# Mutating a minibinder against a PemK/MazF family toxin

The target is a type II toxin-antitoxin system PemK/MazF family toxin from Rhodobacterales.

Target sequence: MLDAFPLPSSGPVALPAPASDWRQTLAVGDVVAFRFPVADVEGGLPKTRPCLVLEVDTVFGERRVTLAYGTTVPGGRNRGYEVRVSDPLALAAAGLHRPTRFVAQRRITVSPDNPGFAVCRNLKTPRIGRLAKSEMDRLQAVRARLHAEADIAADRRAERRRELADRRPQGARPARPFTVEIVRRRKPATR

Starting binder: ELLDEEIQDGLNEVGLPRDRGKMRAAAEEIAARMSPRTRRKFLAMIEAWLSGRSDFDDDDFDQ

Predicted starting complex, target first:
């Protein structure tokens, strides 16, 4: 008698059309529970920590999420690369119990399917909150700094590569002094 | 924090596969190109990822 319907048992409770899987909706500024691979292995298993979404992008059709490690340990050495949350309303918005530092220099990029995401059994999502406005503004400043440093490094590699490739004799044209080191992407191919 | 770029790059590459078997295989391939000390740290981090639990109750989330 496995006929027609297993009684409809009102499964609706289980499908809030939350349209989509949290893997598709993580956004910059979200705070998630993630088992961050800490550098130290003195015999402790890594713990699930609050982590901050710094970037979400897609490469070759694959979604990627970059997470910054969150800690309640006080510190002051990398302030320009930290997003700190301490105001009580901001803590509540971020799902945090204590003042927390998100250290952007300690970050990792993973697939949304990575087994480190810790899903709350009740909410069915690893998302525990989101940065409030002030902390979001600081996050954008930190992100801008990281992006600028990456661009500078890329330009330096490209310039060095051009210099090696451009080894033709220079006797035919005047040397050109550098006015500015590099700040721009140079365009042309090789010629 | 000193950014150990070699470990960071390896973690990013291993974090992209979608299953544990592929993560372990990628980790071993990447580790083979590292110095012995760096390799040990890297593989320990990968093992920690692979051995953890993937869900939590509210009272288990100690911040």
């Amino acid at each position: 008698m496995l006929d027609a319907f297993p009684l409809p048992s009102s499964g609706p409770v289980a499908l809030p059309a939350p349209a989509s899987d949290w893997r598709q909706t993580l956004a910059v500024g979200d705070v998630v529970a993630f088992r961050f691979p800490v550098a130290d292995v003195e015999g402790g298993l890594p713990k699930t920590r609050p982590c901050l979404v710094l970037e979400v992008d897609t490469v070759f059709g694959e979604r990627r999420v970059t997470l910054a490690y969150g800690t309640t340990v006080p510190g002051g050495r990398n302030r320009g690369y930290e997003v700190r949350v301490s105001d009580p309303l901001a803590l509540a918005a971020a799902g945090l119990h204590r003042p927390t530092r998100f250290v952007a220099q300690r970050r990792i990029t993973v697939s949304p399917d990575n087994p480190g995401f810790a899903v709350c059994r009740n909410l069915k999502t690893p998302r525990i909150g989101r940065l409030a406005k002030s902390e979001m503004d600081r996050l954008q400043a930190v992100r801008a700094r990281l992006h600028a440093e990456a661009d500078i490094a890329a330009d330096r590699r490209a310039e060095r590569r051009r210099e090696l490739a451009d080894r033709r004799p220079q006797g035919a044209r005047p040397a050109r002094p550098f006015t500015v080191e590099i700040v721009r992407r140079r365009k042309p191919a090789t010629r | 924090e000193l950014l150990d770029e070699e470990i960071q790059d390896g973690l990013n590459e291993v974090g992209l596969p979608r299953d544990r078997g592929k993560m372990r295989a990628a980790a071993e391939e990447i580790a083979a190109r590292m110095s012995p000390r760096t390799r040990r740290k890297f593989l320990a981090m990968i093992e920690a990822w692979l051995s953890g639990r993937s869900d939590f109750d509210d009272d288990d989330f100690d911040q």

Every structure and binding outcome described here is predicted by computer, and none has been measured.

## Candidate 1

Mutating the binder's glutamine 8 to asparagine, leucine 16 to glutamate and serine 54 to alanine is predicted to weaken binding. In the parent, meaning the best design so far, Leu16 rests against target Arg64 and Val110, while Gln8 and Ser54 hydrogen-bond to the target backbone. The candidate cannot be placed reliably. A charge beside Val110 may be costly, but the three effects cannot be separated.

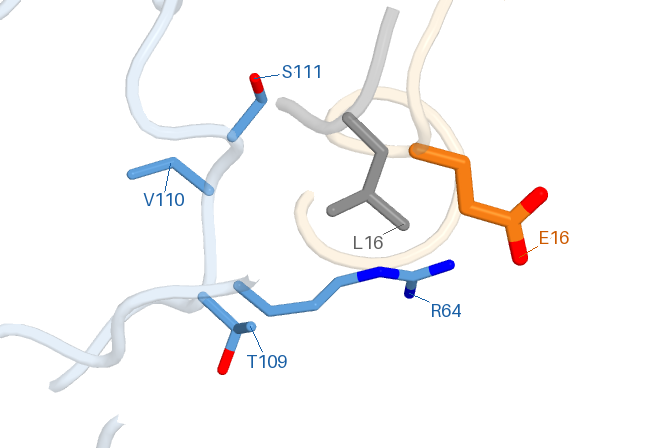
Leucine 16 (gray) to glutamate (orange), overlaid on the parent's pose, with target Arg64, Thr109, Val110 and Ser111 in blue. Dashes in these pictures mark polar contacts in a single prediction; the text follows the consensus of the predictions, so the two can differ.

## Candidate 2

With asparagine 12 to leucine, glycine 52 to glutamate and phenylalanine 56 to leucine, the design ranks lower. The parent's Asn12 bonds to the backbone of target Thr109, Gly52 grazes target Arg35, and Phe56 covers target Ala33 and Ala118 through Cys120. No dependable pose emerges, so the loss of the amide or the ring is only a possible cause.

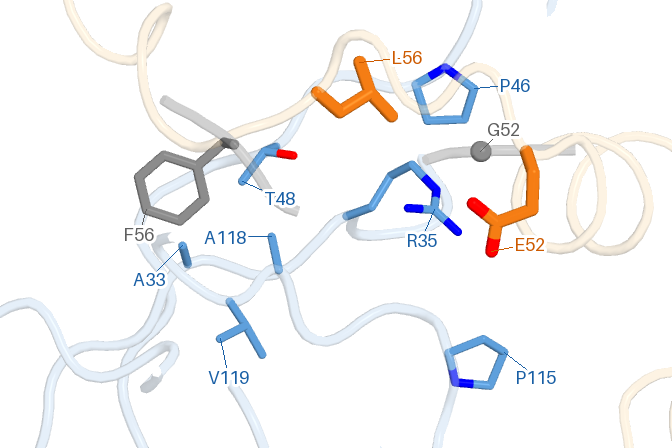
Phenylalanine 56 to leucine and glycine 52 to glutamate, overlaid on the parent's pose near target Ala33, Arg35, Ala118 and Val119.

## Candidate 3

Alanine 48 to leucine makes the design less likely to bind, by the model. Ala48, in the binder's third helix, sits against target Pro46. The leucine's placement is uncertain, but a spot that suits a methyl group may lack room for a branched side chain.

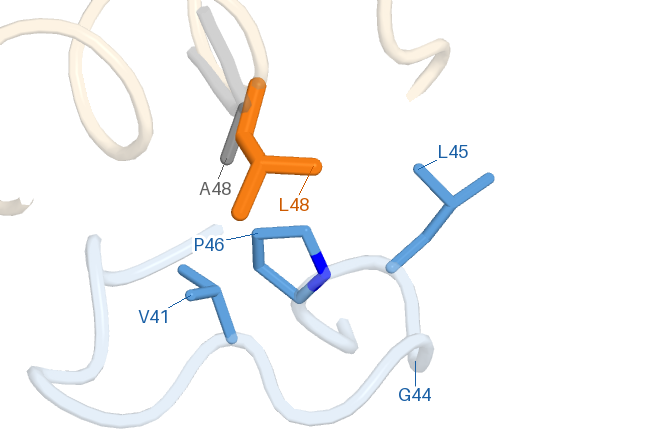
Alanine 48 to leucine, overlaid on the parent's pose beside target Leu45 and Pro46.

## Candidate 4

Changing leucine 11 to lysine is expected to give a weaker binder. From the first helix, Leu11 contacts target Pro37 and Ile108. The model cannot settle on a pose for the mutant; those nonpolar neighbors probably offer lysine little in return for shedding its water.

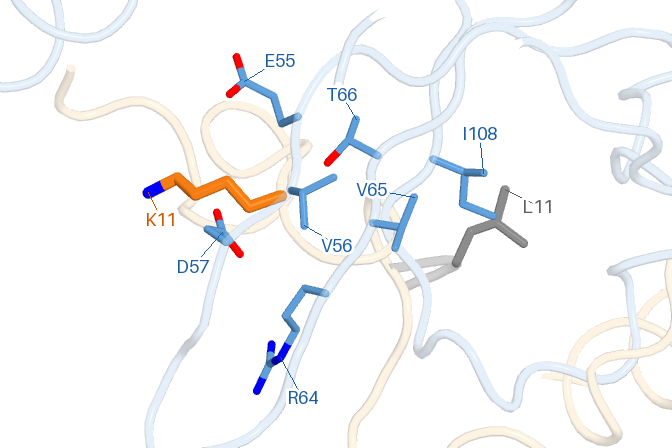
Leucine 11 to lysine, overlaid on the parent's pose near target Asp57, Arg64 and Ile108.

## Candidate 5

Glutamine 8 to glutamate, tryptophan 49 to glutamine and glutamine 63 to tryptophan together rank lower. The parent's Trp49 lies against target Phe34, Pro37, Ile108 and Val110 and hydrogen-bonds to Arg35. Glutamine could hardly cover that hydrophobic patch, although the new contacts are unresolved and the other mutations also alter hydrogen-bonding side chains.

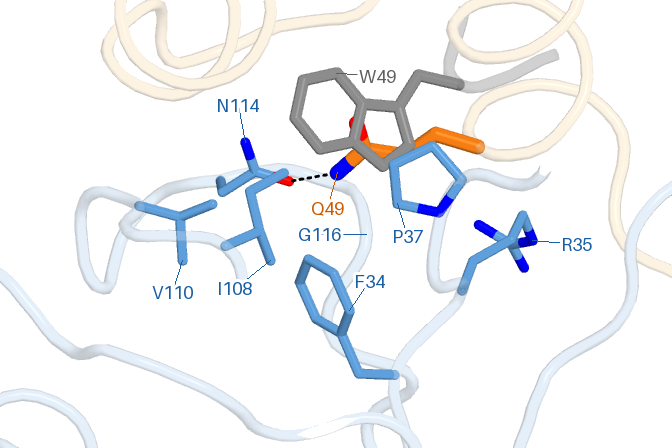
Tryptophan 49 to glutamine, with target Phe34, Arg35, Pro37 and Ile108.

## Candidate 6

This candidate combines leucine 3 to arginine, glutamine 8 to arginine and glutamine 63 to threonine, and predicted binding weakens. Leu3 has no stable partner in the parent, but Gln8 bonds to the backbone of target Arg107, and Gln63 to that of Gly95 and His97. Threonine may be too short to do likewise, though there is no trustworthy pose to check.

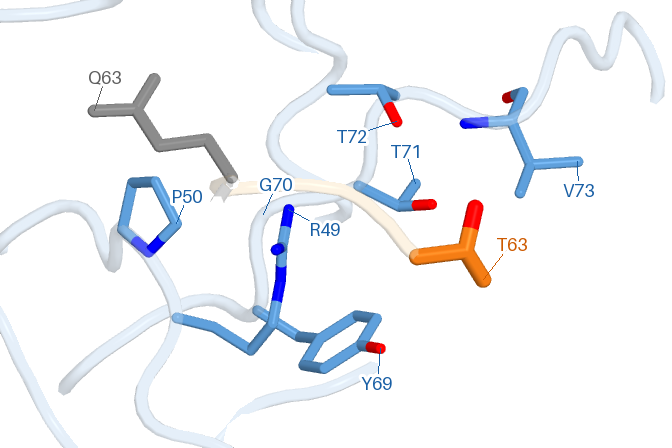
Glutamine 63 to threonine, overlaid on the parent's pose near target Arg49, Pro50 and Thr72.

## Candidate 7

Mutating glutamine 8 to aspartate, asparagine 12 to glutamine and phenylalanine 61 to leucine lowers the ranking. Phe61, in the binder's tail, nestles among target Ala33, Thr48, Arg49, Pro50 and Ile128. Leucine may underfill that site, or the other mutations may disturb hydrogen bonds from the first helix. The predicted complex is too uncertain to tell.

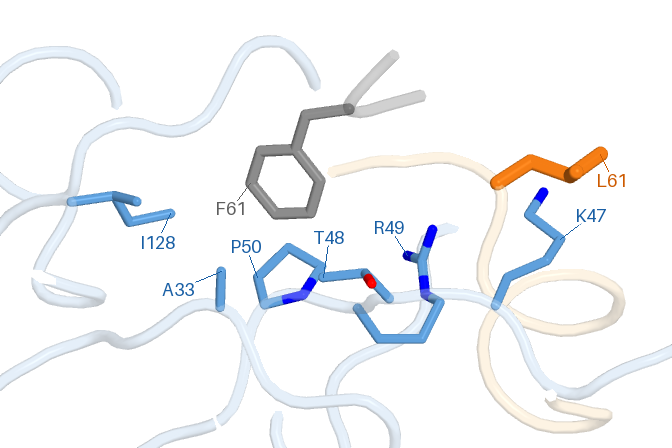
Phenylalanine 61 to leucine, overlaid on the parent's pose among target Ala33, Thr48, Pro50 and Ile128.

## Candidate 8

Arginine 53 to tyrosine is predicted to weaken binding. This binder loop residue hydrogen-bonds to target Arg35 through its backbone, which tyrosine could also do. With no reliable new pose, the contacts do not explain the result.

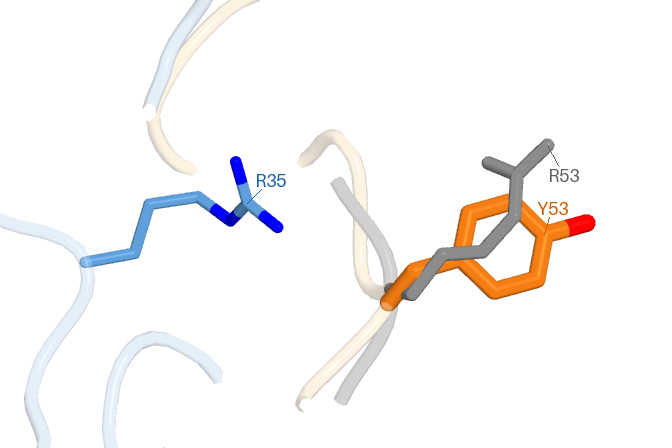
Arginine 53 to tyrosine, beside target Arg35.

## Candidate 9

A design carrying glycine 15 to asparagine, leucine 16 to serine and aspartate 62 to tyrosine is expected to be a weaker binder, so the starting sequence remains the parent. There, Gly15 pairs its backbone with target Ser111, and Asp62 only skims target Thr48 and Arg49. The new arrangement is unclear, but crowding at position 15 or losing Leu16's packing could be responsible.

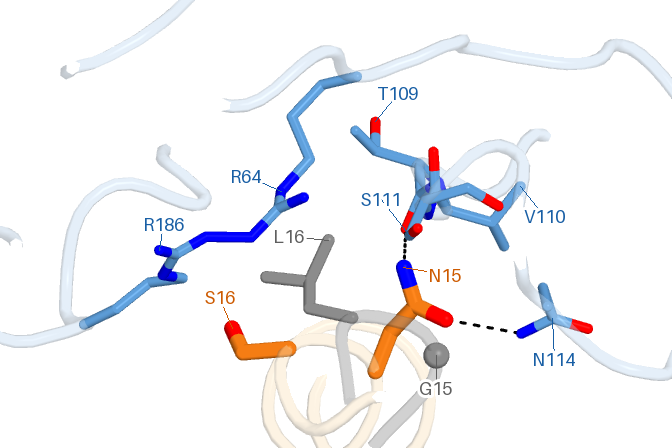
Glycine 15 to asparagine and leucine 16 to serine, with target Arg64, Val110, Ser111 and Asn114.

## Candidate 10

Proline 17 to alanine ranks far higher and is carried forward. Pro17, in the loop after the first helix, has no lasting target contact, and Ala17 only brushes target Ser111, Asn114 and Pro115. Some contacts even disappear, including binder Met45 with target Val38 and binder Gln63's backbone bond to target Arg49. The gain may instead come from the backbone, since replacing proline relaxes its geometry and provides an amide NH.

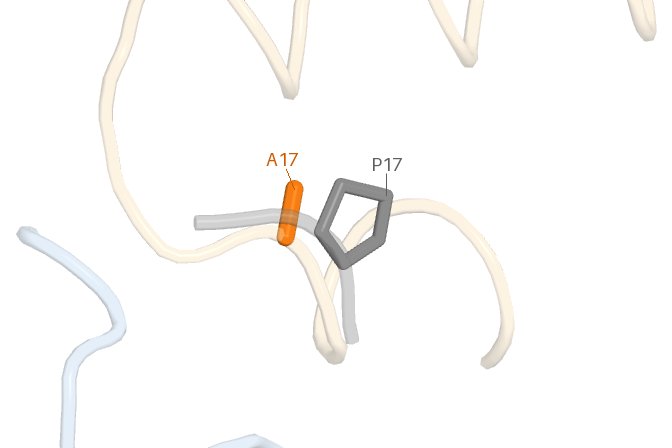
Proline 17 to alanine, with no target residue close enough to draw.

## Candidate 11

Changing glutamate 1 to glutamine is predicted to strengthen binding, and this becomes the parent. Glu1 has no steady partner, whereas Gln1 lightly meets target Ala39, Asp40 and Arg106. Removing a negative charge near Asp40 may help, though such faint contact is thin evidence.

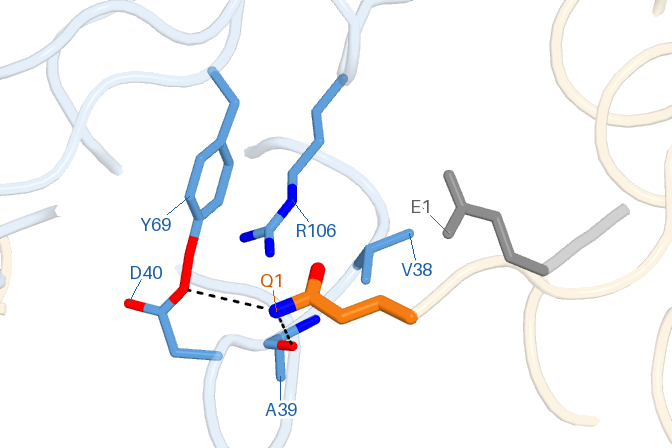
Glutamate 1 to glutamine, with the old binder overlaid on the new pose near target Ala39, Asp40 and Arg106.

## Candidate 12

Together, glutamate 5 to leucine, aspartate 19 to serine and glutamate 47 to arginine make binding more likely, by the model, and all three are kept. Positions 5 and 47 make no consistent target contact before or after, and position 19 still just grazes target Pro115.

The differences appear elsewhere. Binder Ala17 gains a backbone hydrogen bond to target Asn114. Target Arg35 now bonds to binder Ser51 and the Ala48 backbone instead of the Arg53 backbone, and is no longer close to the like charge of binder Arg20. This rearrangement may explain the gain, but no single mutation can be credited.

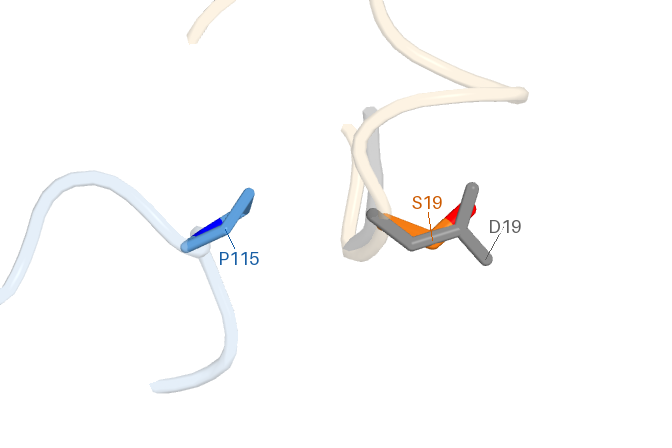
Aspartate 19 to serine, next to target Pro115.

## Candidate 13

Leucine 16 to glutamate, phenylalanine 56 to tyrosine and phenylalanine 61 to isoleucine are expected to give a much weaker binder. Glu16 still meets target Arg64 but loses Thr109 and Val110, and Ile61 no longer reaches target Ile128. Tyr56 preserves the old ring's packing, which suggests, without proving, that the other two mutations cost more. The bonds from binder Ala48 and Ser51 to target Arg35 also vanish.

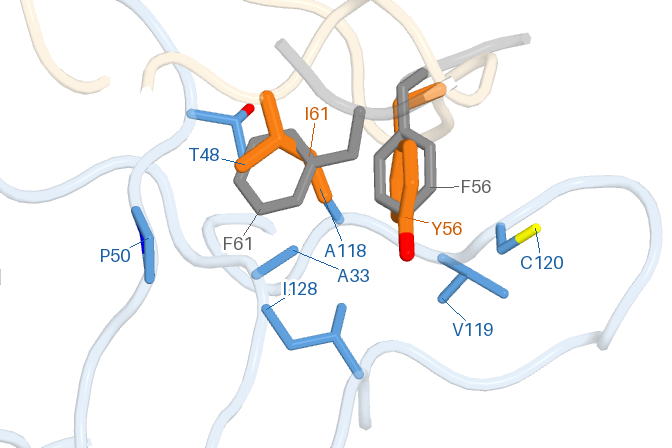
Phenylalanine 56 to tyrosine and phenylalanine 61 to isoleucine, with target Ala33, Pro50, Val119 and Ile128.

## Candidate 14

With aspartate 58 to valine, the design ranks lower. Asp58 in the tail only skirts target Cys120 and Asn122, while Val58 leans on target His97. Binder Gln63 loses its bond to target Arg49 and its packing against Pro50, so the new contact may pull the tail out of a better arrangement.

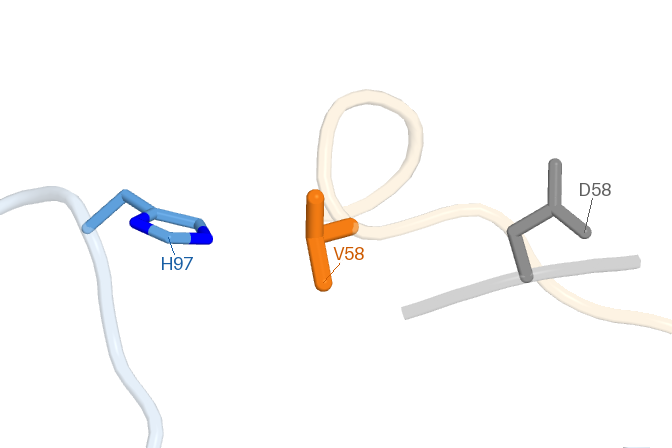
Aspartate 58 to valine, with the old binder overlaid on the new pose beside target His97.

## Candidate 15

Asparagine 12 to leucine, this time alone, is predicted to weaken binding greatly. Leu12 rests against target Thr109, but its side chain cannot make Asn12's hydrogen bond to that residue's backbone. Nearby, binder Leu16 loses contact with target Val110. Asparagine and leucine are similar in size, so this stretch of target strand appears to need a polar partner.

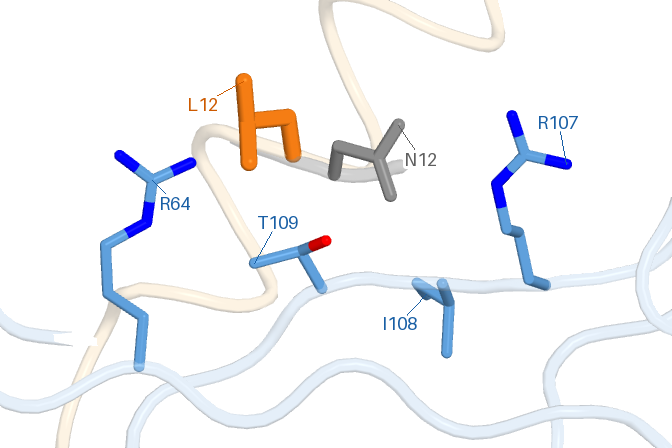
Asparagine 12 to leucine, with target Arg107, Ile108 and Thr109.

## Candidate 16

By the model, arginine 18 to proline leaves the design less likely to bind. Both loop residues touch target Asp113, but only arginine forms a salt bridge with it. Losing that charge pair is a plausible cause, and proline may also strain the loop. Farther away, binder Ala48 and Ser51 lose their bonds to target Arg35.

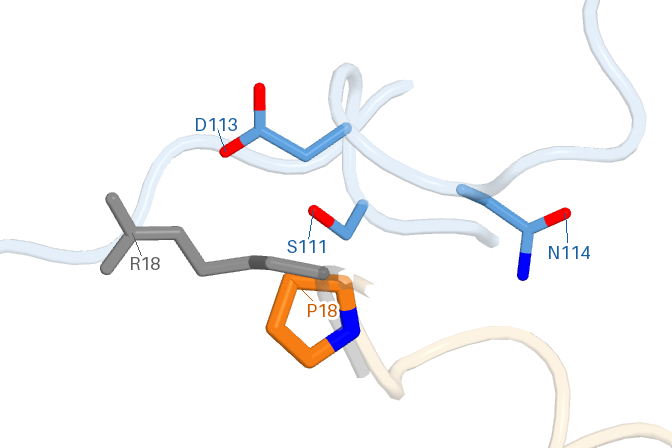
Arginine 18 to proline, with target Ser111, Asp113 and Asn114.

## Candidate 17

Combining leucine 16 to serine, alanine 17 to methionine and phenylalanine 61 to tryptophan ranks far lower. Ser16 scarcely reaches the target surface that leucine covers, and Trp61 keeps target Arg49, Pro50 and Ile128 but loses Ala33 and Thr48. Met17 retains the backbone bond to target Asn114. Poorer fit at positions 16 and 61 is a reasonable explanation, though neither is tested alone.

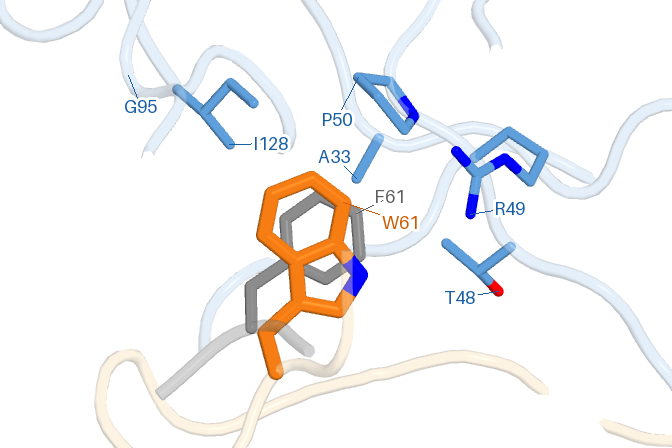
Phenylalanine 61 to tryptophan, among target Ala33, Thr48, Arg49, Pro50 and Ile128.

## What the predictions favor

The best design is candidate 12, which ranks far above the start. It carries proline 17 to alanine, glutamate 1 to glutamine, glutamate 5 to leucine, aspartate 19 to serine and glutamate 47 to arginine.

Final binder: QLLDLEIQDGLNEVGLARSRGKMRAAAEEIAARMSPRTRRKFLAMIRAWLSGRSDFDDDDFDQ

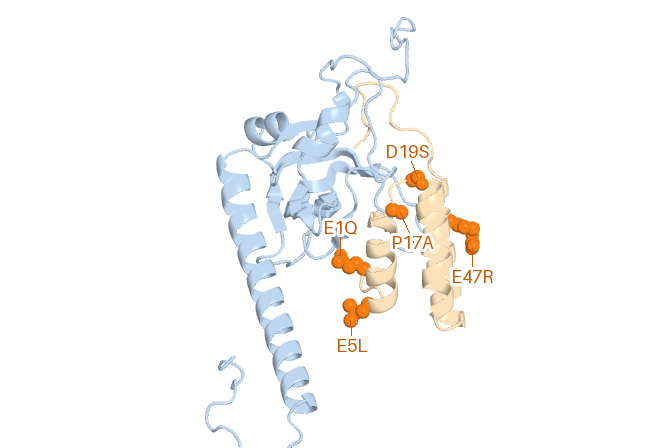
The final complex, with the target pale blue, the binder pale orange and side chains that differ from the start as orange spheres.

The predictions favor nonpolar side chains at binder Leu11, against target Pro37, and Leu16, against target Arg64, Thr109 and Val110, with a small Ala48 beside target Pro46. Aromatic rings supply much of the other packing: Trp49 on target Phe34, Pro37 and Ile108, Phe56 on target Ala33 and Ala118 through Cys120, and Phe61 around target Pro50 and Ile128. Leu16 and these rings are only ever mutated alongside other residues, so their individual importance is inferred.

On the polar side, the model favors Asn12 bonding to the backbone of target Thr109 and Arg18 pairing with target Asp113. In the best design, binder Ala48, Trp49 and Ser51 hydrogen-bond to target Arg35, and Gln63 ties the tail to target Gly95 and His97. Alanine is strongly preferred to proline at binder position 17, and neutral glutamine is preferred to glutamate at position 1.

The changes to avoid, by these predictions, are proline at binder position 17 or 18, lysine at 11, leucine at 12 or 48, tyrosine at 53 and valine at 58. The modelled target rewards closely fitted hydrophobic side chains together with polar partners for its exposed backbone.